# Designing a minibinder against a Paenibacillus AAA family ATPase

How do you hold on to a surface that is partly greasy and partly polar? That was the problem posed by this site on a Paenibacillus AAA family ATPase, where hydrophobic side chains lay among charged groups and loop backbone. A binder had to cover the former without leaving the latter short of partners.

The target sequence: MFNNLRSEIENFYTSTADFMFVDGYSGTGKSLFAMHICEDINRVTIINSAVLTNVPSSGSEKEFIISLLRKMDLNPLRKTTLELEAQLLLTISQYLILVIDDSQNLLISNRLILKHFSLLSRVVDQTNIKVLYMGTLPFQSHIESMNIANINRRSIHYSLIA

The starting 92-residue minibinder: SLLAQASSQNLLKAFLDAGEGEAGDEVRFAVLQVLKEKAEEAKEKGDTTAARIILMQARRFRDFVEKYLGNEEMLERIEEIIEIVEEVIEEN

The predicted pose of the binder on its target:
Amino acid sequence: MFNNLRSEIENFYTSTADFMFVDGYSGTGKSLFAMHICEDINRVTIINSAVLTNVPSSGSEKEFIISLLRKMDLNPLRKTTLELEAQLLLTISQYLILVIDDSQNLLISNRLILKHFSLLSRVVDQTNIKVLYMGTLPFQSHIESMNIANINRRSIHYSLIA
Amino acid sequence: SLLAQASSQNLLKAFLDAGEGEAGDEVRFAVLQVLKEKAEEAKEKGDTTAARIILMQARRFRDFVEKYLGNEEMLERIEEIIEIVEEVIEEN
Repeated sequence: MFNNLRSEIENFYTSTADFMFVDGYSGTGKSLFAMHICEDINRVTIINSAVLTNVPSSGSEKEFIISLLRKMDLNPLRKTTLELEAQLLLTISQYLILVIDDSQNLLISNRLILKHFSLLSRVVDQTNIKVLYMGTLPFQSHIESMNIANINRRSIHYSLIA
Repeated sequence: SLLAQASSQNLLKAFLDAGEGEAGDEVRFAVLQVLKEKAEEAKEKGDTTAARIILMQARRFRDFVEKYLGNEEMLERIEEIIEIVEEVIEEN
């Protein structure tokens, strides 16, 4: 089921794209596959160069940053969103790839989607980290249809059902 | 010792955090040597998955050196690594 996706992700590693958006049916093993992708990178690099996190069901940007910092084994330094973003930018540069599971939780509103990509564009621009999103249908097609200018031209899109 | 600690650390983190000056650059050259050995291993095995991951890492090193260090010898070493892994990718 995942052989073609694995090949596209490996092409993503060396492509000019900064983002990859993946969706598929619920219950197909995407979360386990996302863990496997991170383990493969970490095995090759011997040390943790891939980080796996989730989009919180709340859609909160502050909660997203806190959760991500915790996945990197950091304590959140301060509680304002601005201070948390600063901590993230200082620390995320040591990673090659950020894998974000449950990305369909961004679909709460287009405003939350745009806010998330404002943050992640700054992260990518400062660090050149690759960002792989994994979510349930219709995550990938919804993001693609929004035609966010600085995102779509930097992105690879993949659907497990196509 | 220090070598055992280096081999247990994130190579990208070690490269970025090595500090300024000759001592930091010595750490960075050691990191690049380790990455080159991994690239040669990927080539020997024909391991295109590993080669693509190493290329991603080498490009991050190159971007850092170009932006913050400007060290031509480091750039030369990084280009050697890139050449090795690009050959693996092209051949498989």

Every structure and outcome here was computed, and none was measured. Each step made swaps in the binder and compared the result with the parent sequence, the best design up to that point.

## Step 1

Q9R+K38R+A50S+R60S brought a large predicted loss in binding. In the parent sequence, the binder's fourth helix lay along the site, its A50 against target V44 and its R60 hydrogen-bonded to the backbone of target S93, Y95 and T127. Serine probably could not reach that far, but the variant gave no reliable pose, so blame could not be assigned.

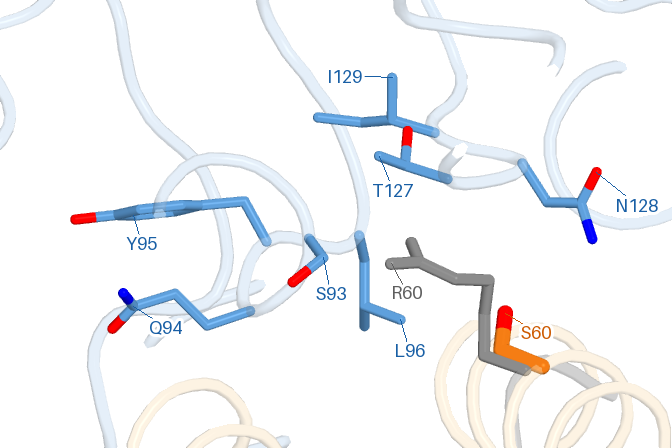
R60S, overlaid on the earlier pose, near target S93, Y95 and T127, with the old side chain gray, the new orange and target residues blue. Throughout, dashed lines are the polar contacts of just the one model drawn; the discussion ignores those that don't recur across predictions.

## Step 2

Q9D+L55S left the binder holding less tightly in the prediction. Binder position 9, in a loop, still grazed target I47. The small, polar S55 gave up most of leucine's packing on target T14, and binder L16, K38 and R59 also lost contacts.

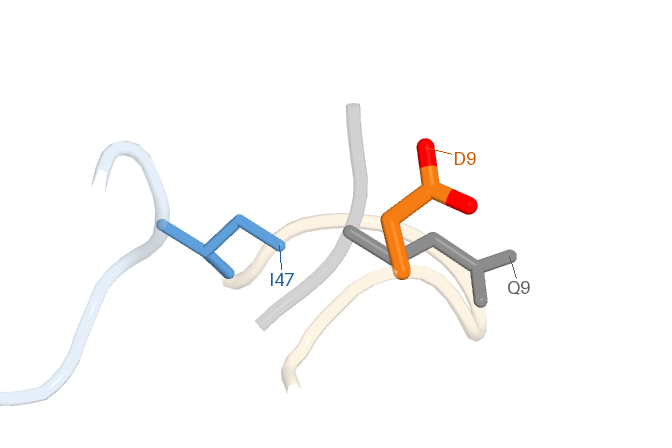
Q9D beside target I47.

## Step 3

L12I+K13N+L16R+A50G was expected to lower affinity. On the binder's second helix, I12 traded target L96 for I47, and R16 hydrogen-bonded to target S93. Binder G50, lacking alanine's methyl, nearly let go of target V44. Glycine also tends to destabilize helices, which may have added to the cost.

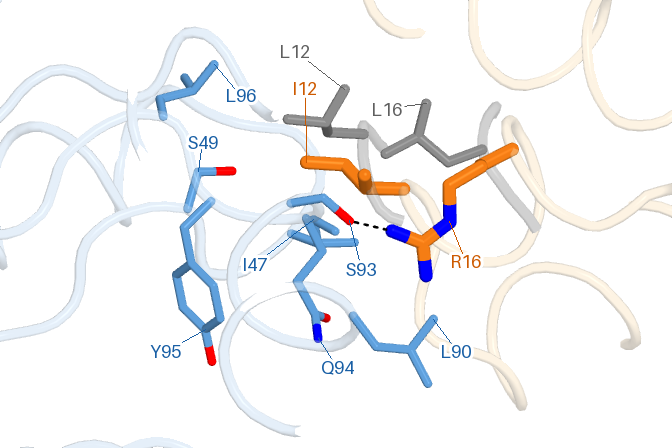
L12I and L16R with target I47, S93, Q94 and L96.

## Step 4

For L12I+K13L+R60I+D63Q, the computed consequence was a large loss. No dependable pose emerged. Isoleucine could not donate the hydrogen bonds of binder R60, a plausible cause, although the swaps also altered the binder's partners for target Q94 and N128.

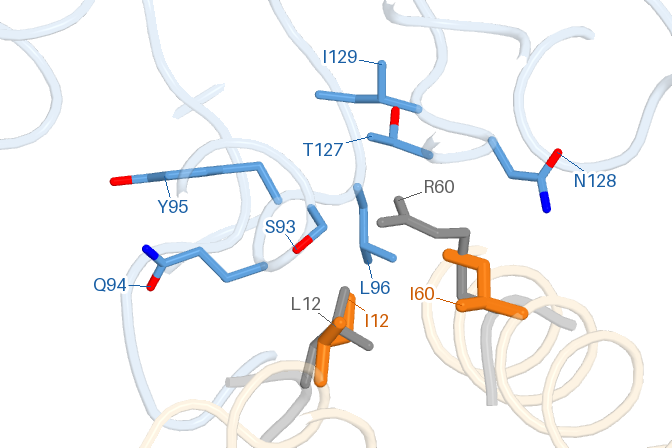
R60I and L12I near target S93 through L96 and T127 through I129.

## Step 5

R52K+Q57A tightened modelled binding and became the parent sequence. Binder K52 kept its packing on target E10 and T14 but surrendered arginine's contact with Y13 and hydrogen bonds to N11 and T14. Binder A57 still met target L96, and binder M56 gained target K130. Perhaps a small, helix-favoring alanine suited that leucine better than a polar glutamine.

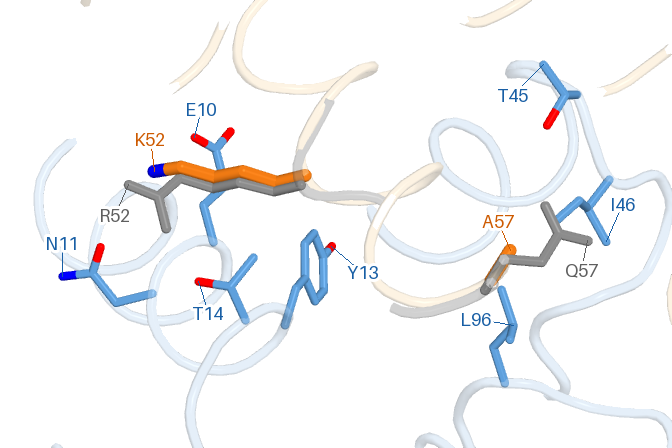
R52K and Q57A with target E10, N11, T14 and L96.

## Step 6

L11F+T49F was predicted to weaken binding. Binder F11 stayed on target I46, while F49 spread across target E10, Y13, D40, I41 and V44. But threonine's hydrogen bond to target E10 vanished, as did binder N10's to the target Q94 backbone. Broader coverage apparently did not compensate.

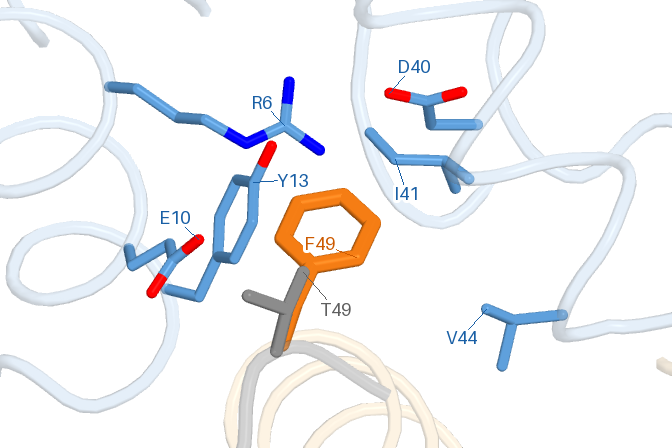
T49F among target E10, Y13, D40, I41 and V44.

## Step 7

A6V+L11P yielded a predicted gain, and both swaps were carried forward. Binder position 6 had no lasting target contact either way. Position 11 moved from target I46 to T45. It began the binder's second helix, where proline fits comfortably and may have stiffened the adjoining loop.

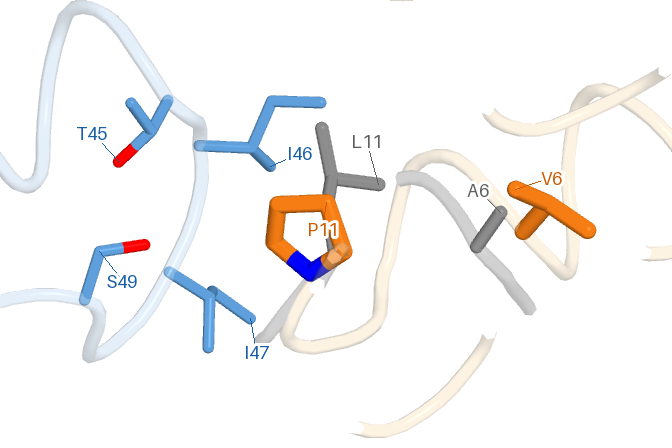
L11P and A6V near target T45 and I46.

## Step 8

S7G+D63S left modelled binding about as tight, and the parent sequence stayed. Binder position 7 only brushed the target, before and after. Binder S63 lost aspartate's hydrogen bond to target N128, suggesting that this bond contributed little.

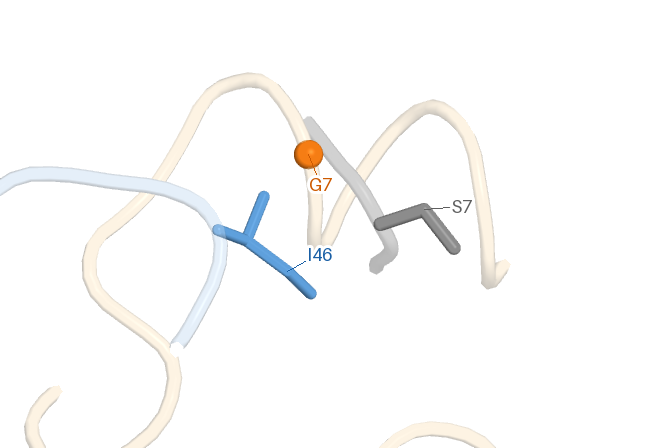
S7G beside target I46.

## Step 9

A57R+R60E was expected to lower affinity sharply, and produced no trustworthy pose. Arginine may have crowded target L96 where the binder's alanine had fitted. Glutamate, meanwhile, would offer an acceptor and a negative charge where the target's backbone carbonyls presumably needed a donor.

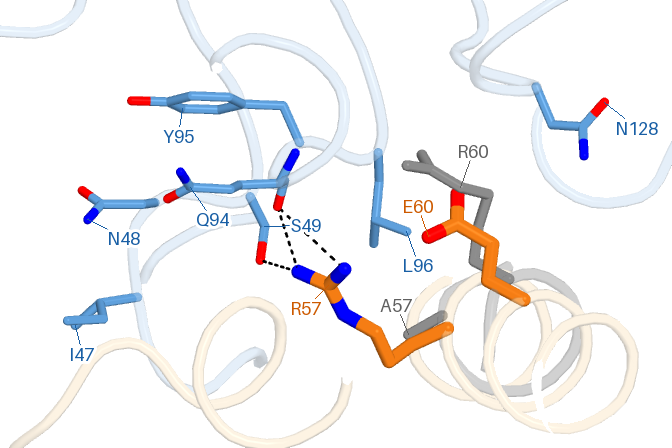
R60E and A57R near target Y95, L96 and N128.

## Step 10

With T49K+K52T came a large computed loss. Binder K49 formed a salt bridge with target D40, but approached the like-charged target R6 and dropped the hydrogen bond to target E10. Binder T52 reached only target T14. Abandoning the target's E10 at both positions probably outweighed the new bridge.

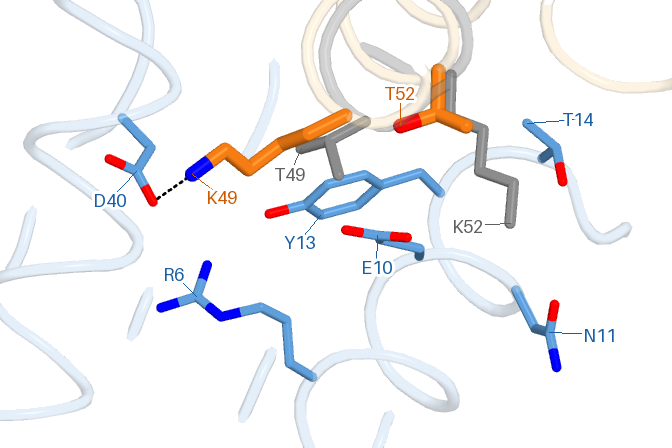
T49K and K52T with target R6, E10, T14 and D40.

## Step 11

Q9N+I89W loosened the predicted grip. Binder N9 skimmed target I46 and I47, while W89, on the fifth helix, lost isoleucine's faint touch on target T14. Binder L12 also left target Y95. These small changes did not clearly explain the result.

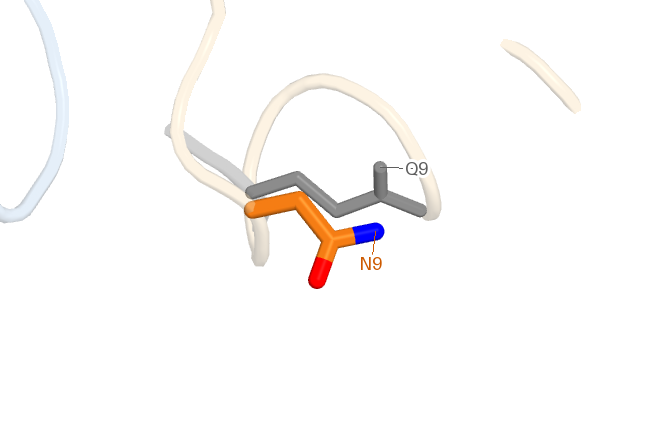
Q9N, with no target residue close enough to draw.

## Step 12

Q9V+K52Y+I53M+M56Y was expected to reduce affinity greatly. In the parent sequence, binder I53 nestled against target Y13, I41 and V44, and binder M56 against target Y13, L96 and K130. Bulky tyrosines and the loss of a branched side chain may have spoiled that fit, but no credible pose was available to check.

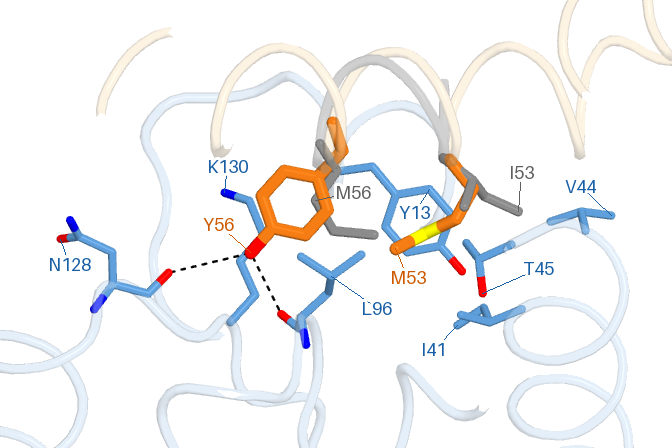
I53M and M56Y near target Y13, I41, V44, L96 and K130.

## Step 13

L55H+R60F meant a large loss in modelled binding. Binder H55 still rested on target T14, and F60 still lay against target L96 and N128, but arginine's backbone hydrogen bonds were gone. Binder R59 also neared the like-charged target K130, and binder N10 lost its bond to target Q94. Packing alone seemed a poor substitute at position 60.

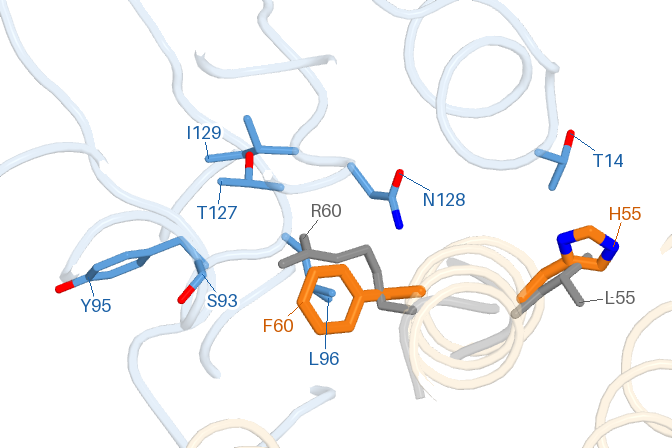
R60F and L55H with target T14, S93, Y95, L96 and T127.

## Step 14

S7A+F61V+Y68H+I82E strengthened predicted binding and became the parent sequence. Binder A7 grazed target I46 as serine had, the other swapped positions made no persistent target contact, and binder L12 actually lost target Y95 and L96. The contacts did not explain the gain, which may have arisen within the binder's own fold.

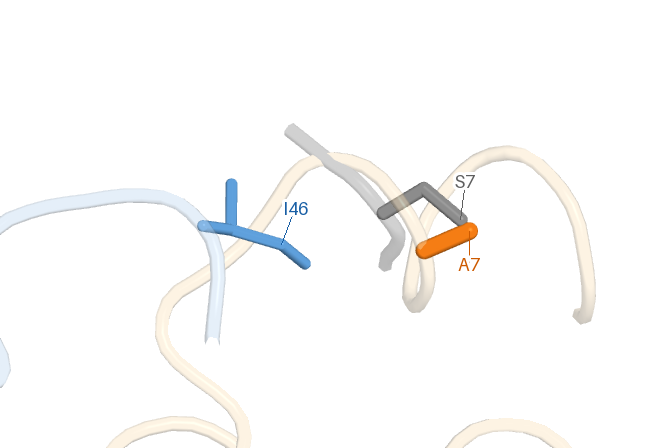
S7A beside target I46.

## Step 15

N10D+L12N was expected to cut affinity steeply. The binder's loop residue N10 had hydrogen-bonded to the backbone of target N48 and Q94, whereas D10 merely leaned on target I47. Aspartate lacks asparagine's amide donor, a likely reason. Binder N12 also exchanged packing on target Q94 for a hydrogen bond to target S49.

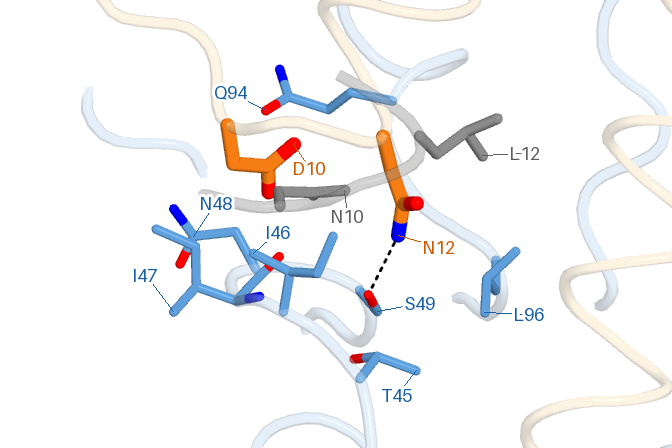
L12N and N10D with target I47, N48, S49 and Q94.

## Step 16

For N10Q+K38I, the prediction was a large loss, with no convincing pose. Glutamine kept the amide at binder position 10, but its extra length may have misplaced it. On the binder's third helix, isoleucine could not replace lysine's hydrogen bond to the target V44 backbone.

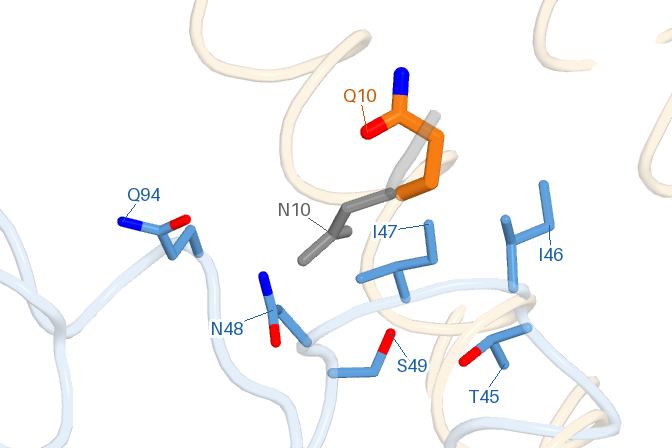
N10Q, overlaid on the earlier pose, near target N48 and Q94.

## Step 17

L12F+R59Y left the binder less tightly bound in the model. Binder F12 kept target Q94 and added L96, but binder Y59 only packed on target T14, whose backbone arginine had hydrogen-bonded. The polar contact may have been worth more than the added surface.

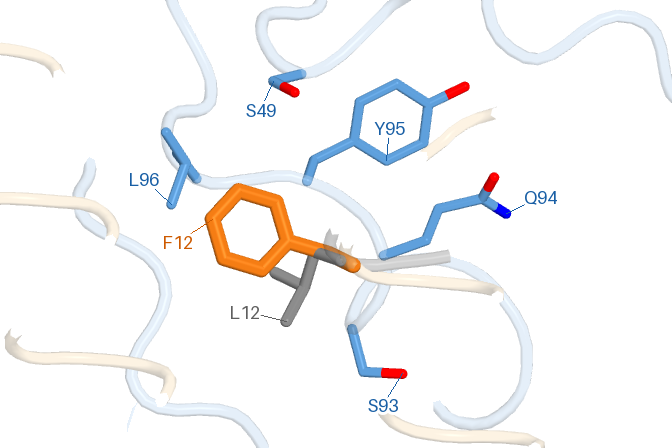
L12F with target Q94 and L96.

## Step 18

S8D+K52R was expected to leave affinity roughly intact, so the parent sequence was retained. Binder position 8 remained marginal. Binder R52 recovered target Y13 and the hydrogen bonds to target N11 and T14, apparently to little effect. That hinted, without proof, that Q57A had driven the gain in step 5.

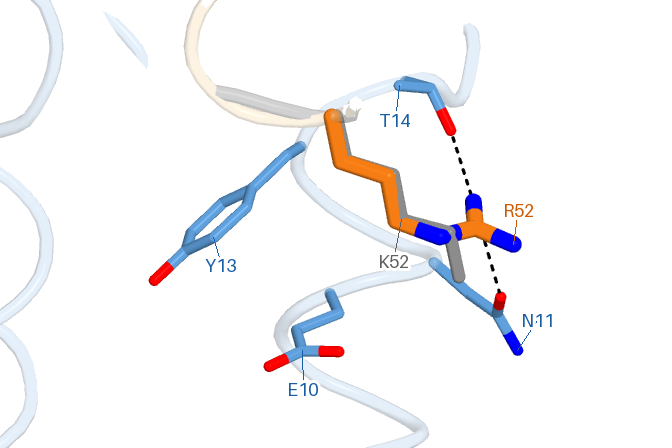
K52R with target E10, N11, Y13 and T14.

## What the predictions favored

The best design came from step 14 and carried A6V+S7A+L11P+R52K+Q57A+F61V+Y68H+I82E. It had a confidently modelled interface and was predicted to bind far better than the start.

Its sequence: SLLAQVASQNPLKAFLDAGEGEAGDEVRFAVLQVLKEKAEEAKEKGDTTAAKIILMAARRVRDFVEKHLGNEEMLERIEEIEEIVEEVIEEN

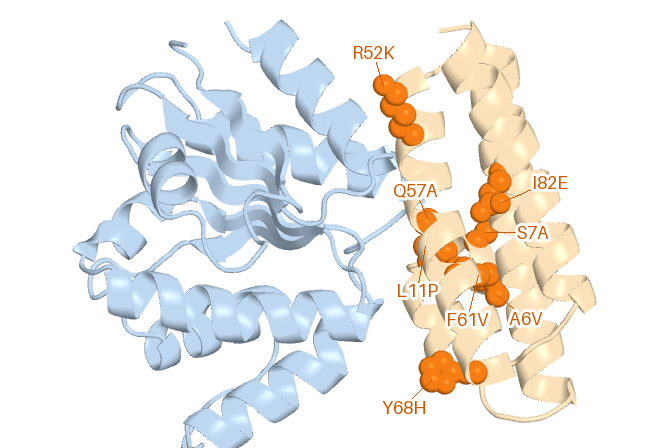
The final complex, with the target pale blue, the binder pale orange and side chains changed from the start as orange spheres.

Swaps always came in groups, so each preference was an inference. The predictions favored a fourth helix with modest nonpolar side chains: binder A50, I53, I54, M56 and A57 covering target Y13, I41, V44 and L96, and binder L55 on target T14. The binder's P11, L12, K13 and L16 added packing on target T45, S93 and Q94.

Around that core, they favored well-placed hydrogen-bond donors. Binder R60 and N10 stood out, since every variant replacing either fared far worse. Binder K38 and R59 also engaged target backbone, and binder T49 served target E10. Binder position 52 accepted lysine or arginine, a long, positive side chain beside that same glutamate, while positions 7, 8 and 63 looked tolerant.

What the predictions discouraged was trading those donors for aromatic bulk or acidic groups, crowding the core, or placing a positive charge near target R6.